Nanobody mutations against a phage terminase small subunit

Target, a P27 family phage terminase small subunit from Dysgonomonas: MAVKFRIPKNVSPETSKFIRDVLKELNNKGTIQDIDLGALNMLTVSYEMYFQAGAKLLKDGPLTKNKYGDIIPHPAQTIATKNYAQVMKIMTEYGLTIKSRTSMKTVSTEGQEKSSLDKFFDGKK

Starting nanobody: QVQLVETGGGLVQAGGSLRLSCAASGRTFSIADMAWFRQAPGTEREFVALILWDGRTNYADSVKGRFVISRDNDKNMAYLQMNSLKSEDTAIYYCGATNILSTSPDLELEDFDYWGQGTQVTVSS

Computed backbone of the complex, before any changes:
Amino acid sequence: MAVKFRIPKNVSPETSKFIRDVLKELNNKGTIQDIDLGALNMLTVSYEMYFQAGAKLLKDGPLTKNKYGDIIPHPAQTIATKNYAQVMKIMTEYGLTIKSRTSMKTVSTEGQEKSSLDKFFDGKK
Amino acid sequence: QVQLVETGGGLVQAGGSLRLSCAASGRTFSIADMAWFRQAPGTEREFVALILWDGRTNYADSVKGRFVISRDNDKNMAYLQMNSLKSEDTAIYYCGATNILSTSPDLELEDFDYWGQGTQVTVSS
Repeated sequence: MAVKFRIPKNVSPETSKFIRDVLKELNNKGTIQDIDLGALNMLTVSYEMYFQAGAKLLKDGPLTKNKYGDIIPHPAQTIATKNYAQVMKIMTEYGLTIKSRTSMKTVSTEGQEKSSLDKFFDGKK
Repeated sequence: QVQLVETGGGLVQAGGSLRLSCAASGRTFSIADMAWFRQAPGTEREFVALILWDGRTNYADSVKGRFVISRDNDKNMAYLQMNSLKSEDTAIYYCGATNILSTSPDLELEDFDYWGQGTQVTVSS
């Protein structure tokens, strides 16, 4: 049975493209199941929060001033750092980084057949 | 929120051509998958054509070689070029859009979140 993931409506186009690439890669590996949809949802939300916080930091810089005029870290730094960590953790668990892909290949079976989705896209006209 | 509006329907003689347009308003649809469905009186909506966010397409067997789906992401438009029209093509044509990602190459009617009001196509003998 096909795995179907609904992208949350309030995410940015950048986050939508990211999660589409993630699902495509997981489908190519043939490891995605319905139980993984929760992890995909958490990845999508965490990536969106990281993306928004990062965009704010790029615009405002990493520092701001409090009401006394002291220079302090921008509040978005903590949001960016926590969501970056969560995104990286999930991506590593699913073998979506260079190092984790290499580790999973040394344990996985060789000669795995392409999925129906890969065959469809490879044969499109 | 997304709104879809179909245009281009009308009355045409068998063997003729029509071009349907689907305008998306509201949020950008450059990342959405778009489809055309049709419904004749007394029947359920049936799939006609699908175009993915990246431009890949799929067609119902009954329209292959006669219909061409396309999209223009800069204008938020999807198009259905209908050639060699037959009387059995008479129906209300609906444009649909979805944020559901599937590992299956086929999308089902229930996967589409957004629909237009439809445009009538009538093919006379």

The site covered the target's N-terminal strand, the helix around its R20, and its C-terminal F120 and F121. In the binder's CDR3, N99, L101 and T103 paired backbones with target I7, F5 and V3. Binder D33 formed a salt bridge with target R20, binder E108 and D111 with target K4, and binder D113 with target R6.

All structures and outcomes here were computed, not measured. Numbering is sequential along each chain, and residues belong to the binder unless marked as the target's.

Step 1 applied N58F+L101V+T103V to the starting nanobody, the initial working design. N58 had no steady contact, L101 packed against target I7, R20 and L23, and T103 hydrogen-bonded to target V3. Under this variant, interaction with the target was predicted to be disfavoured. V101 kept the leucine's partners, but V103 lost the bonds to target V3. The missing hydroxyl may have mattered, though it was not tested alone.

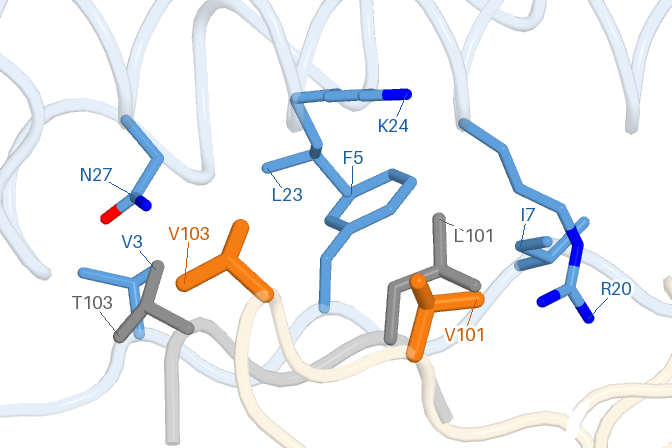
L101V and T103V near target V3, F5, L23 and N27, with old side chains gray, new ones orange and target residues blue. The close-ups each come from a single predicted structure, whose polar contacts are dashed; a bond that most other predictions lack is treated as absent in the text.

Step 2 was A32L+S104D+P105G. A32 and S104 only grazed target R20 and A2, respectively, while P105 rested on target F120. These mutations lowered predicted affinity. L32 and D104 stayed marginal and G105 had no steady contact, so lost packing or a looser loop could have been responsible.

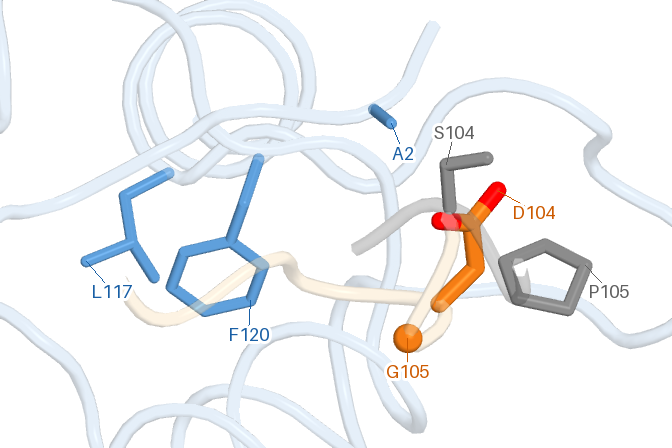
S104D and P105G with target A2, L117 and F120.

Step 3 was L52Q+R56G+T98V. L52 and R56 lay against target F121, and T98 had no regular partner. Predicted affinity for the target: worsened. None of the new residues held a contact, suggesting a cost to uncovering that aromatic ring.

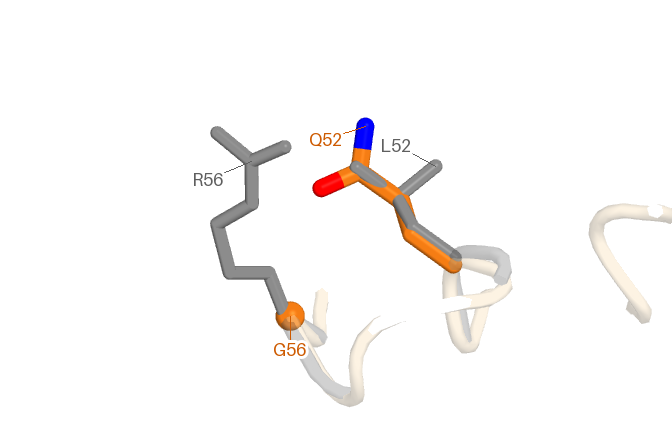
R56G and L52Q, with the old binder laid onto the new pose.

Step 4, R56Y+Y114F, replaced the arginine on target F121 and a tyrosine with no steady contact. The outcome was a complex of about the same predicted stability, and the working design stayed. The pose shifted and neither new ring engaged the target, so the arginine's packing seemed dispensable here.

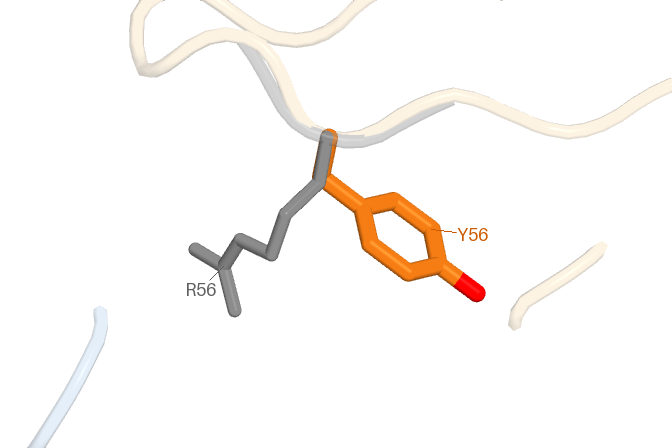
R56Y, with the old binder laid onto the new pose.

Step 5 was W53Q+L101E. Both old residues touched target R20, and L101 also met target I7 and L23. Under this variant, predicted interaction was strongly disfavoured. The binder could not be placed reliably. Putting a charge among hydrophobic residues was a plausible cause, as was removing the large indole.

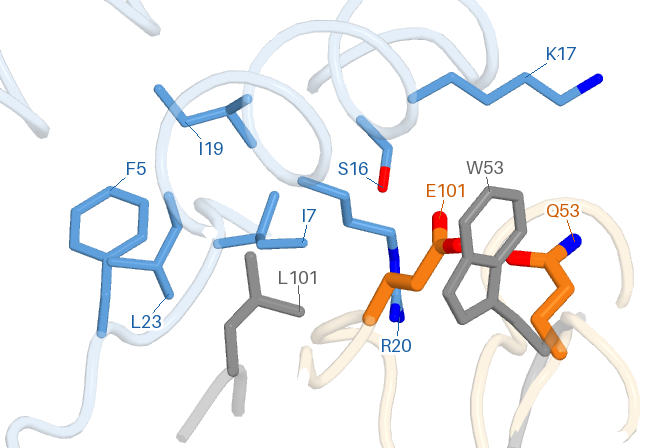
L101E and W53Q laid onto the earlier pose, near target I7, R20 and L23.

Step 6 was I100G+S102I+S104P. I100 lay across target K4 and R6, while both serines brushed the target's N-terminus. The combination sharply lowered predicted affinity. No dependable pose emerged. Glycine and proline are poor strand formers and may have disrupted the backbone pairing.

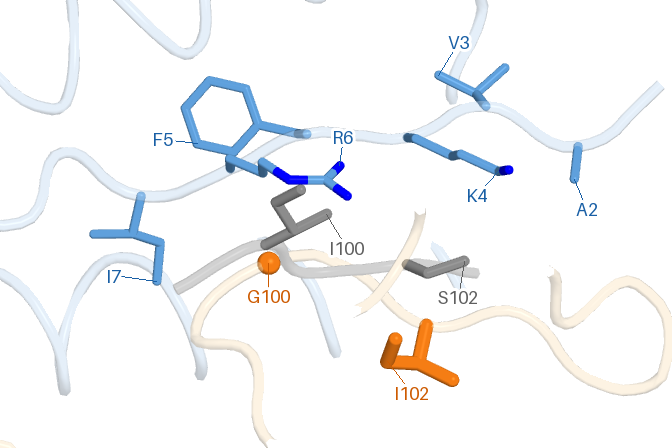
I100G and S102I beside target residues A2 through I7.

Step 7 was I31T. I31 packed against target P13 and S16, and its backbone bonded to target R20. Predicted affinity: improved, making this the working design. T31 kept the backbone bond and gave up the packing, while T28 gained contact with target K9. A smaller, polar residue perhaps suited this edge better.

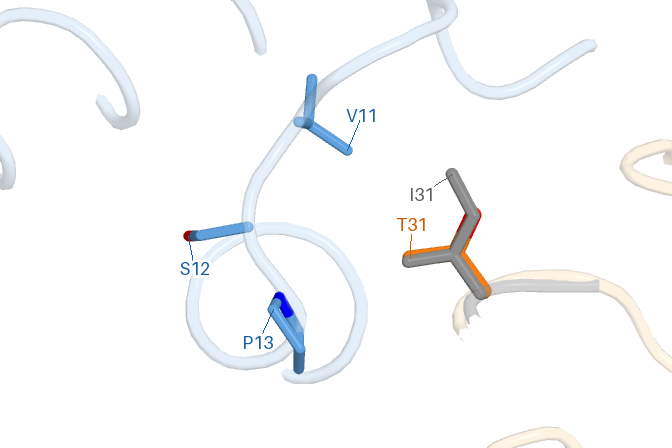
I31T near target V11, S12 and P13, with the old binder laid onto the new pose.

Step 8, L101F, replaced the leucine lying against target I7, R20 and L23. It left the complex's predicted stability essentially unchanged and was not kept. F101 retained the backbone bond to target F5 and packed against target L23, K24 and N27. T103 reached target I32, but T28 left target K9 and R56 neared the like-charged target K24. Gains and losses may have cancelled.

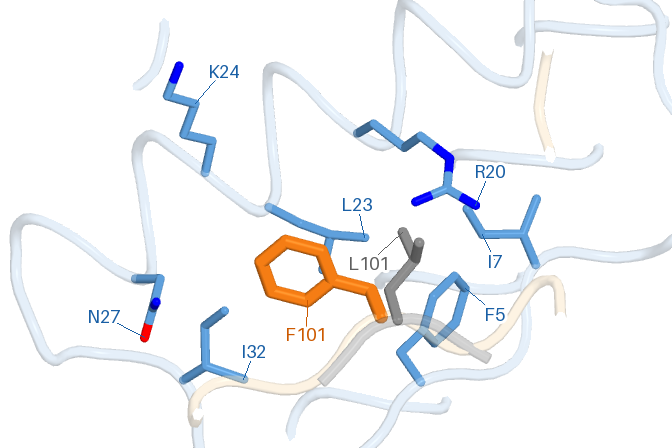
L101F among target I7, R20, L23, K24 and N27.

Step 9 was N99R+D113Y. N99 paired backbones with target I7, and D113 formed a salt bridge with target R6. With this pair, modelled interaction was disfavoured. R99 kept the pairing and touched target K9, while Y113 merely leaned on target R6. Removing an acid and adding a base probably suited this basic strand poorly.

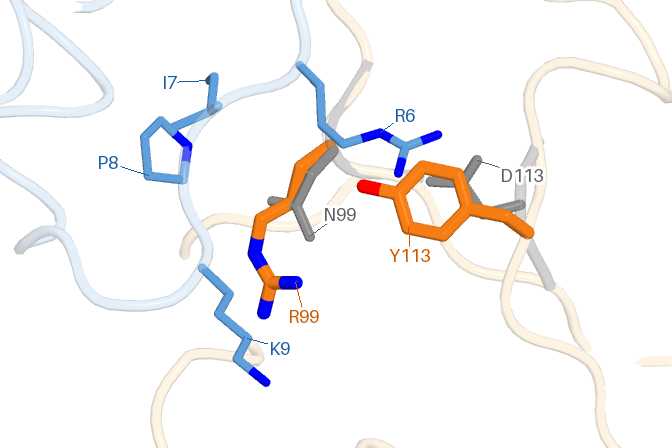
N99R and D113Y with target R6, I7 and K9.

Step 10 was W53Y+L101F+P105A. W53 packed against target K17 and R20, L101 against target I7, R20 and L23, and P105 by now had no steady contact. Together the mutations raised predicted affinity, and all were carried forward. Y53 hydrogen-bonded to target D21 and the backbone of target R20. F101 met target L23, K24 and N27, and A105 met target F120. D54 gained a salt bridge to target K24 and T31 a bond to target S16, though E108 lost target K4. Since L101F alone had been neutral, the gain apparently needed at least one of its companions.

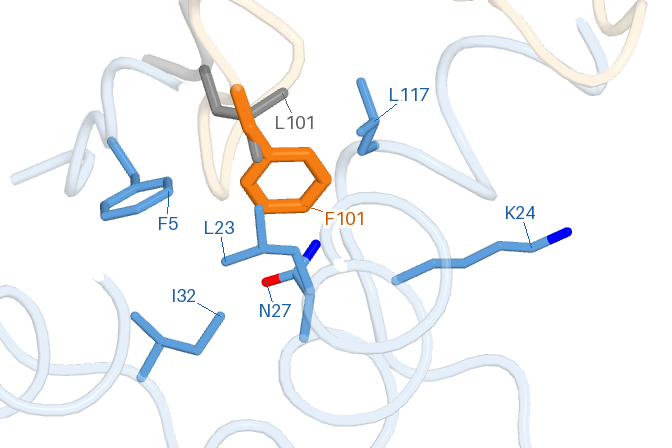
L101F near target L23, K24 and N27, with the old binder laid onto the new pose.

Step 11 was L50E+Y53F+R56Y. L50 covered target F121, Y53 bonded to target R20 and D21, and R56 now formed a salt bridge with target D118. Computed affinity: worsened. E50 and Y56 held no contacts, and F53 lay against target K17 and R20 without hydrogen bonds. Any of these losses could have contributed.

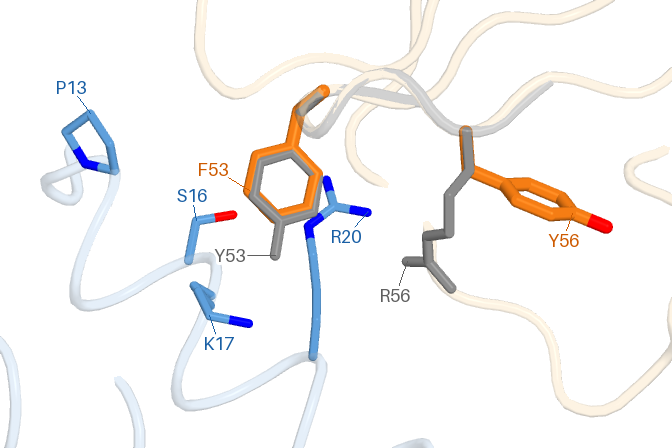
Y53F and R56Y with target K17 and R20, the old binder laid onto the new pose.

Step 12 was Y53R+T98S+N99T. Y53 and the T98 backbone bonded to target R20, and N99 to target I7. The outcome was a large predicted destabilization of the complex. T99 still paired with target I7, but S98 lost contact and R53 sat beside target R20. The D33 and D54 salt bridges also disappeared, consistent with charge repulsion upsetting this patch.

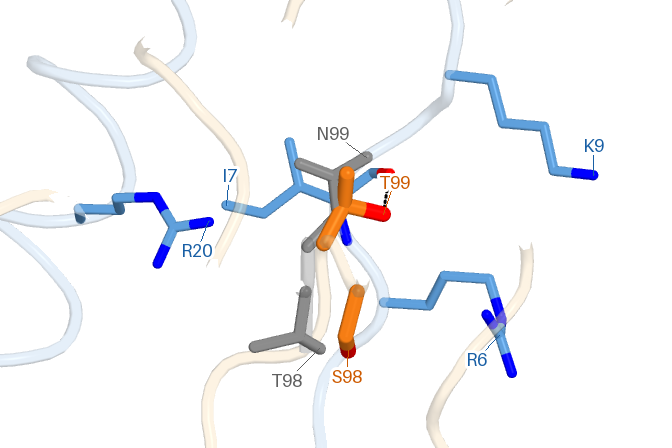
N99T and T98S with target R6, I7, K9 and R20.

Step 13 was T57K+S104P. T57 skimmed target F121, and S104 lightly touched target A2, S116 and L117. Under this variant, interaction was predicted to be disfavoured. Neither new residue held a contact, and T103 lost its hold on target V3. Proline may have bent the neighbouring backbone, although T57K could not be excluded.

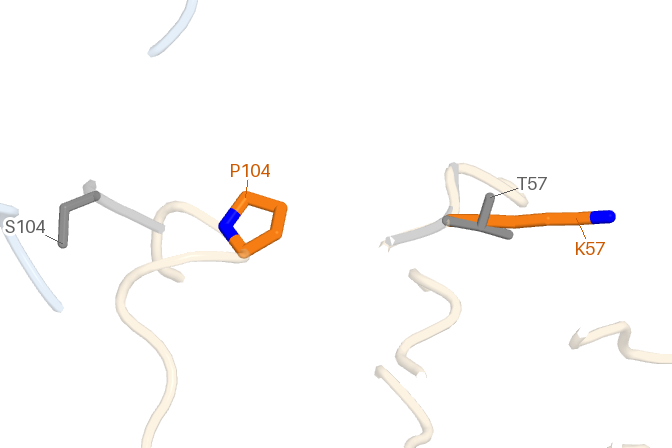
S104P and T57K, with the old binder laid onto the new pose.

Step 14, F29S+L107V, changed residues with no lasting target contact. It raised predicted affinity and became the working design. The new residues held no contacts either, but Y53 gained a bond to the backbone of target D21, N99 bonded to target R20, and E108 regained target K4. The effect was presumably indirect, and the contacts did not show how it arose.

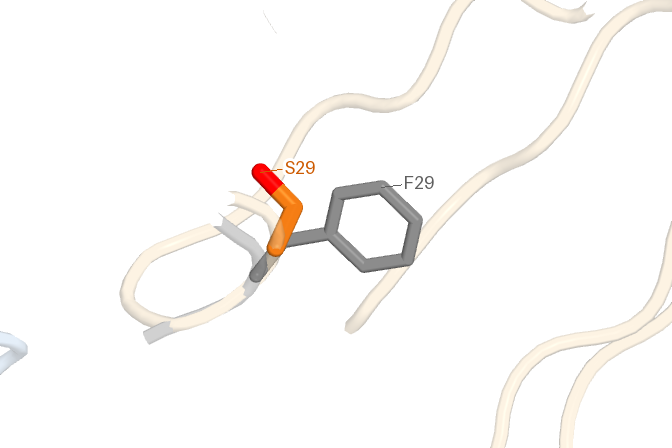
F29S in close-up.

Step 15 was F101L, at the ring touching target L23, K24, N27 and L117. Predicted affinity: worsened. L101 returned to target I7, R20 and L23, the pose shifted, and T31 and Y53 lost hydrogen bonds to the helix. Given the tie in step 8, phenylalanine's advantage seemed to depend on the mutations adopted since.

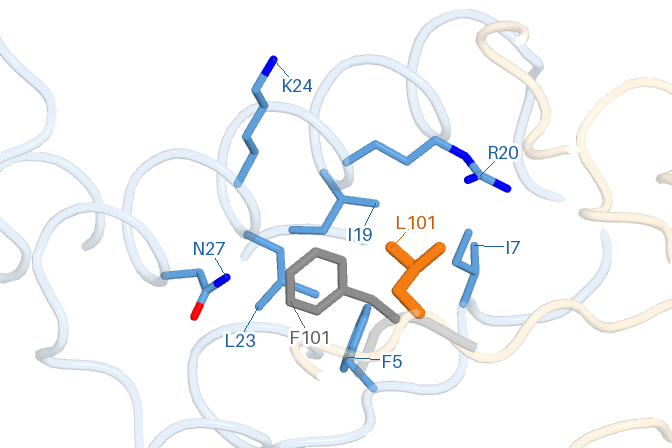
F101L among target I7, R20, L23, K24 and N27.

Step 16 was A32L+Y53D+F101L. A32 grazed target R20, Y53 bonded to target R20 and D21, and F101 lay on target L23, K24, N27 and L117. The mutations greatly destabilized the modelled complex. The pose shifted, L32 held no contact, and L101 resumed its earlier packing. D53 bonded to target S16 and formed a salt bridge with target R20, but D54 and R56 lost contacts with target K24. The new charge pair apparently could not make up for the rearrangement.

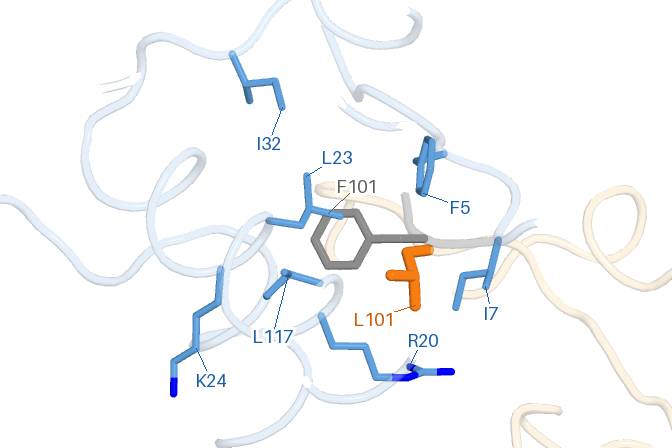
F101L with target R20, L23, K24 and L117.

The best design came from step 14. It carried F29S+I31T+W53Y+L101F+P105A+L107V and was predicted to bind far better than the start, with a confidently modelled interface.

Final sequence: QVQLVETGGGLVQAGGSLRLSCAASGRTSSTADMAWFRQAPGTEREFVALILYDGRTNYADSVKGRFVISRDNDKNMAYLQMNSLKSEDTAIYYCGATNIFSTSADVELEDFDYWGQGTQVTVSS

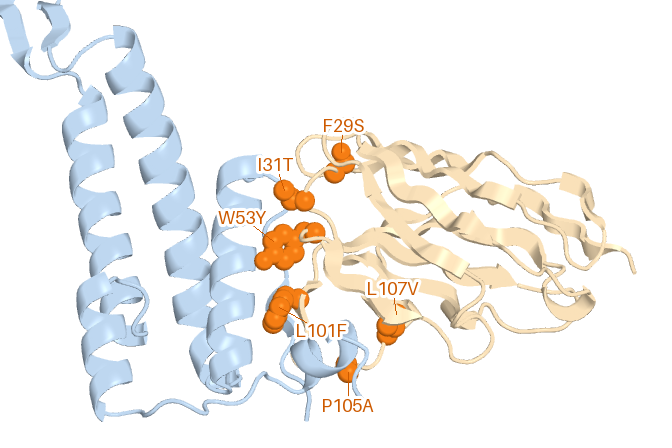
The final complex, target pale blue and binder pale orange, with side chains that differ from the start as orange spheres.

The predictions favoured a CDR3 that paired its backbone at 99, 101 and 103 with the target's strand, with isoleucine at 100 and threonine at 103. They favoured acids at 33, 54, 108, 111 and 113, facing target R20, K24, K4 and R6. On the helix, the preferred set was a small polar T31, a hydrogen-bonding aromatic Y53 and, in that setting, a large hydrophobic F101. L50, L52 and A105 gave target F120 and F121 nonpolar cover. Judging from combined mutations, the changes to avoid were charges at 50, 53 or 101, extra positive charge facing the basic strand, and glycine or proline substitutions in or beside the paired stretch of CDR3.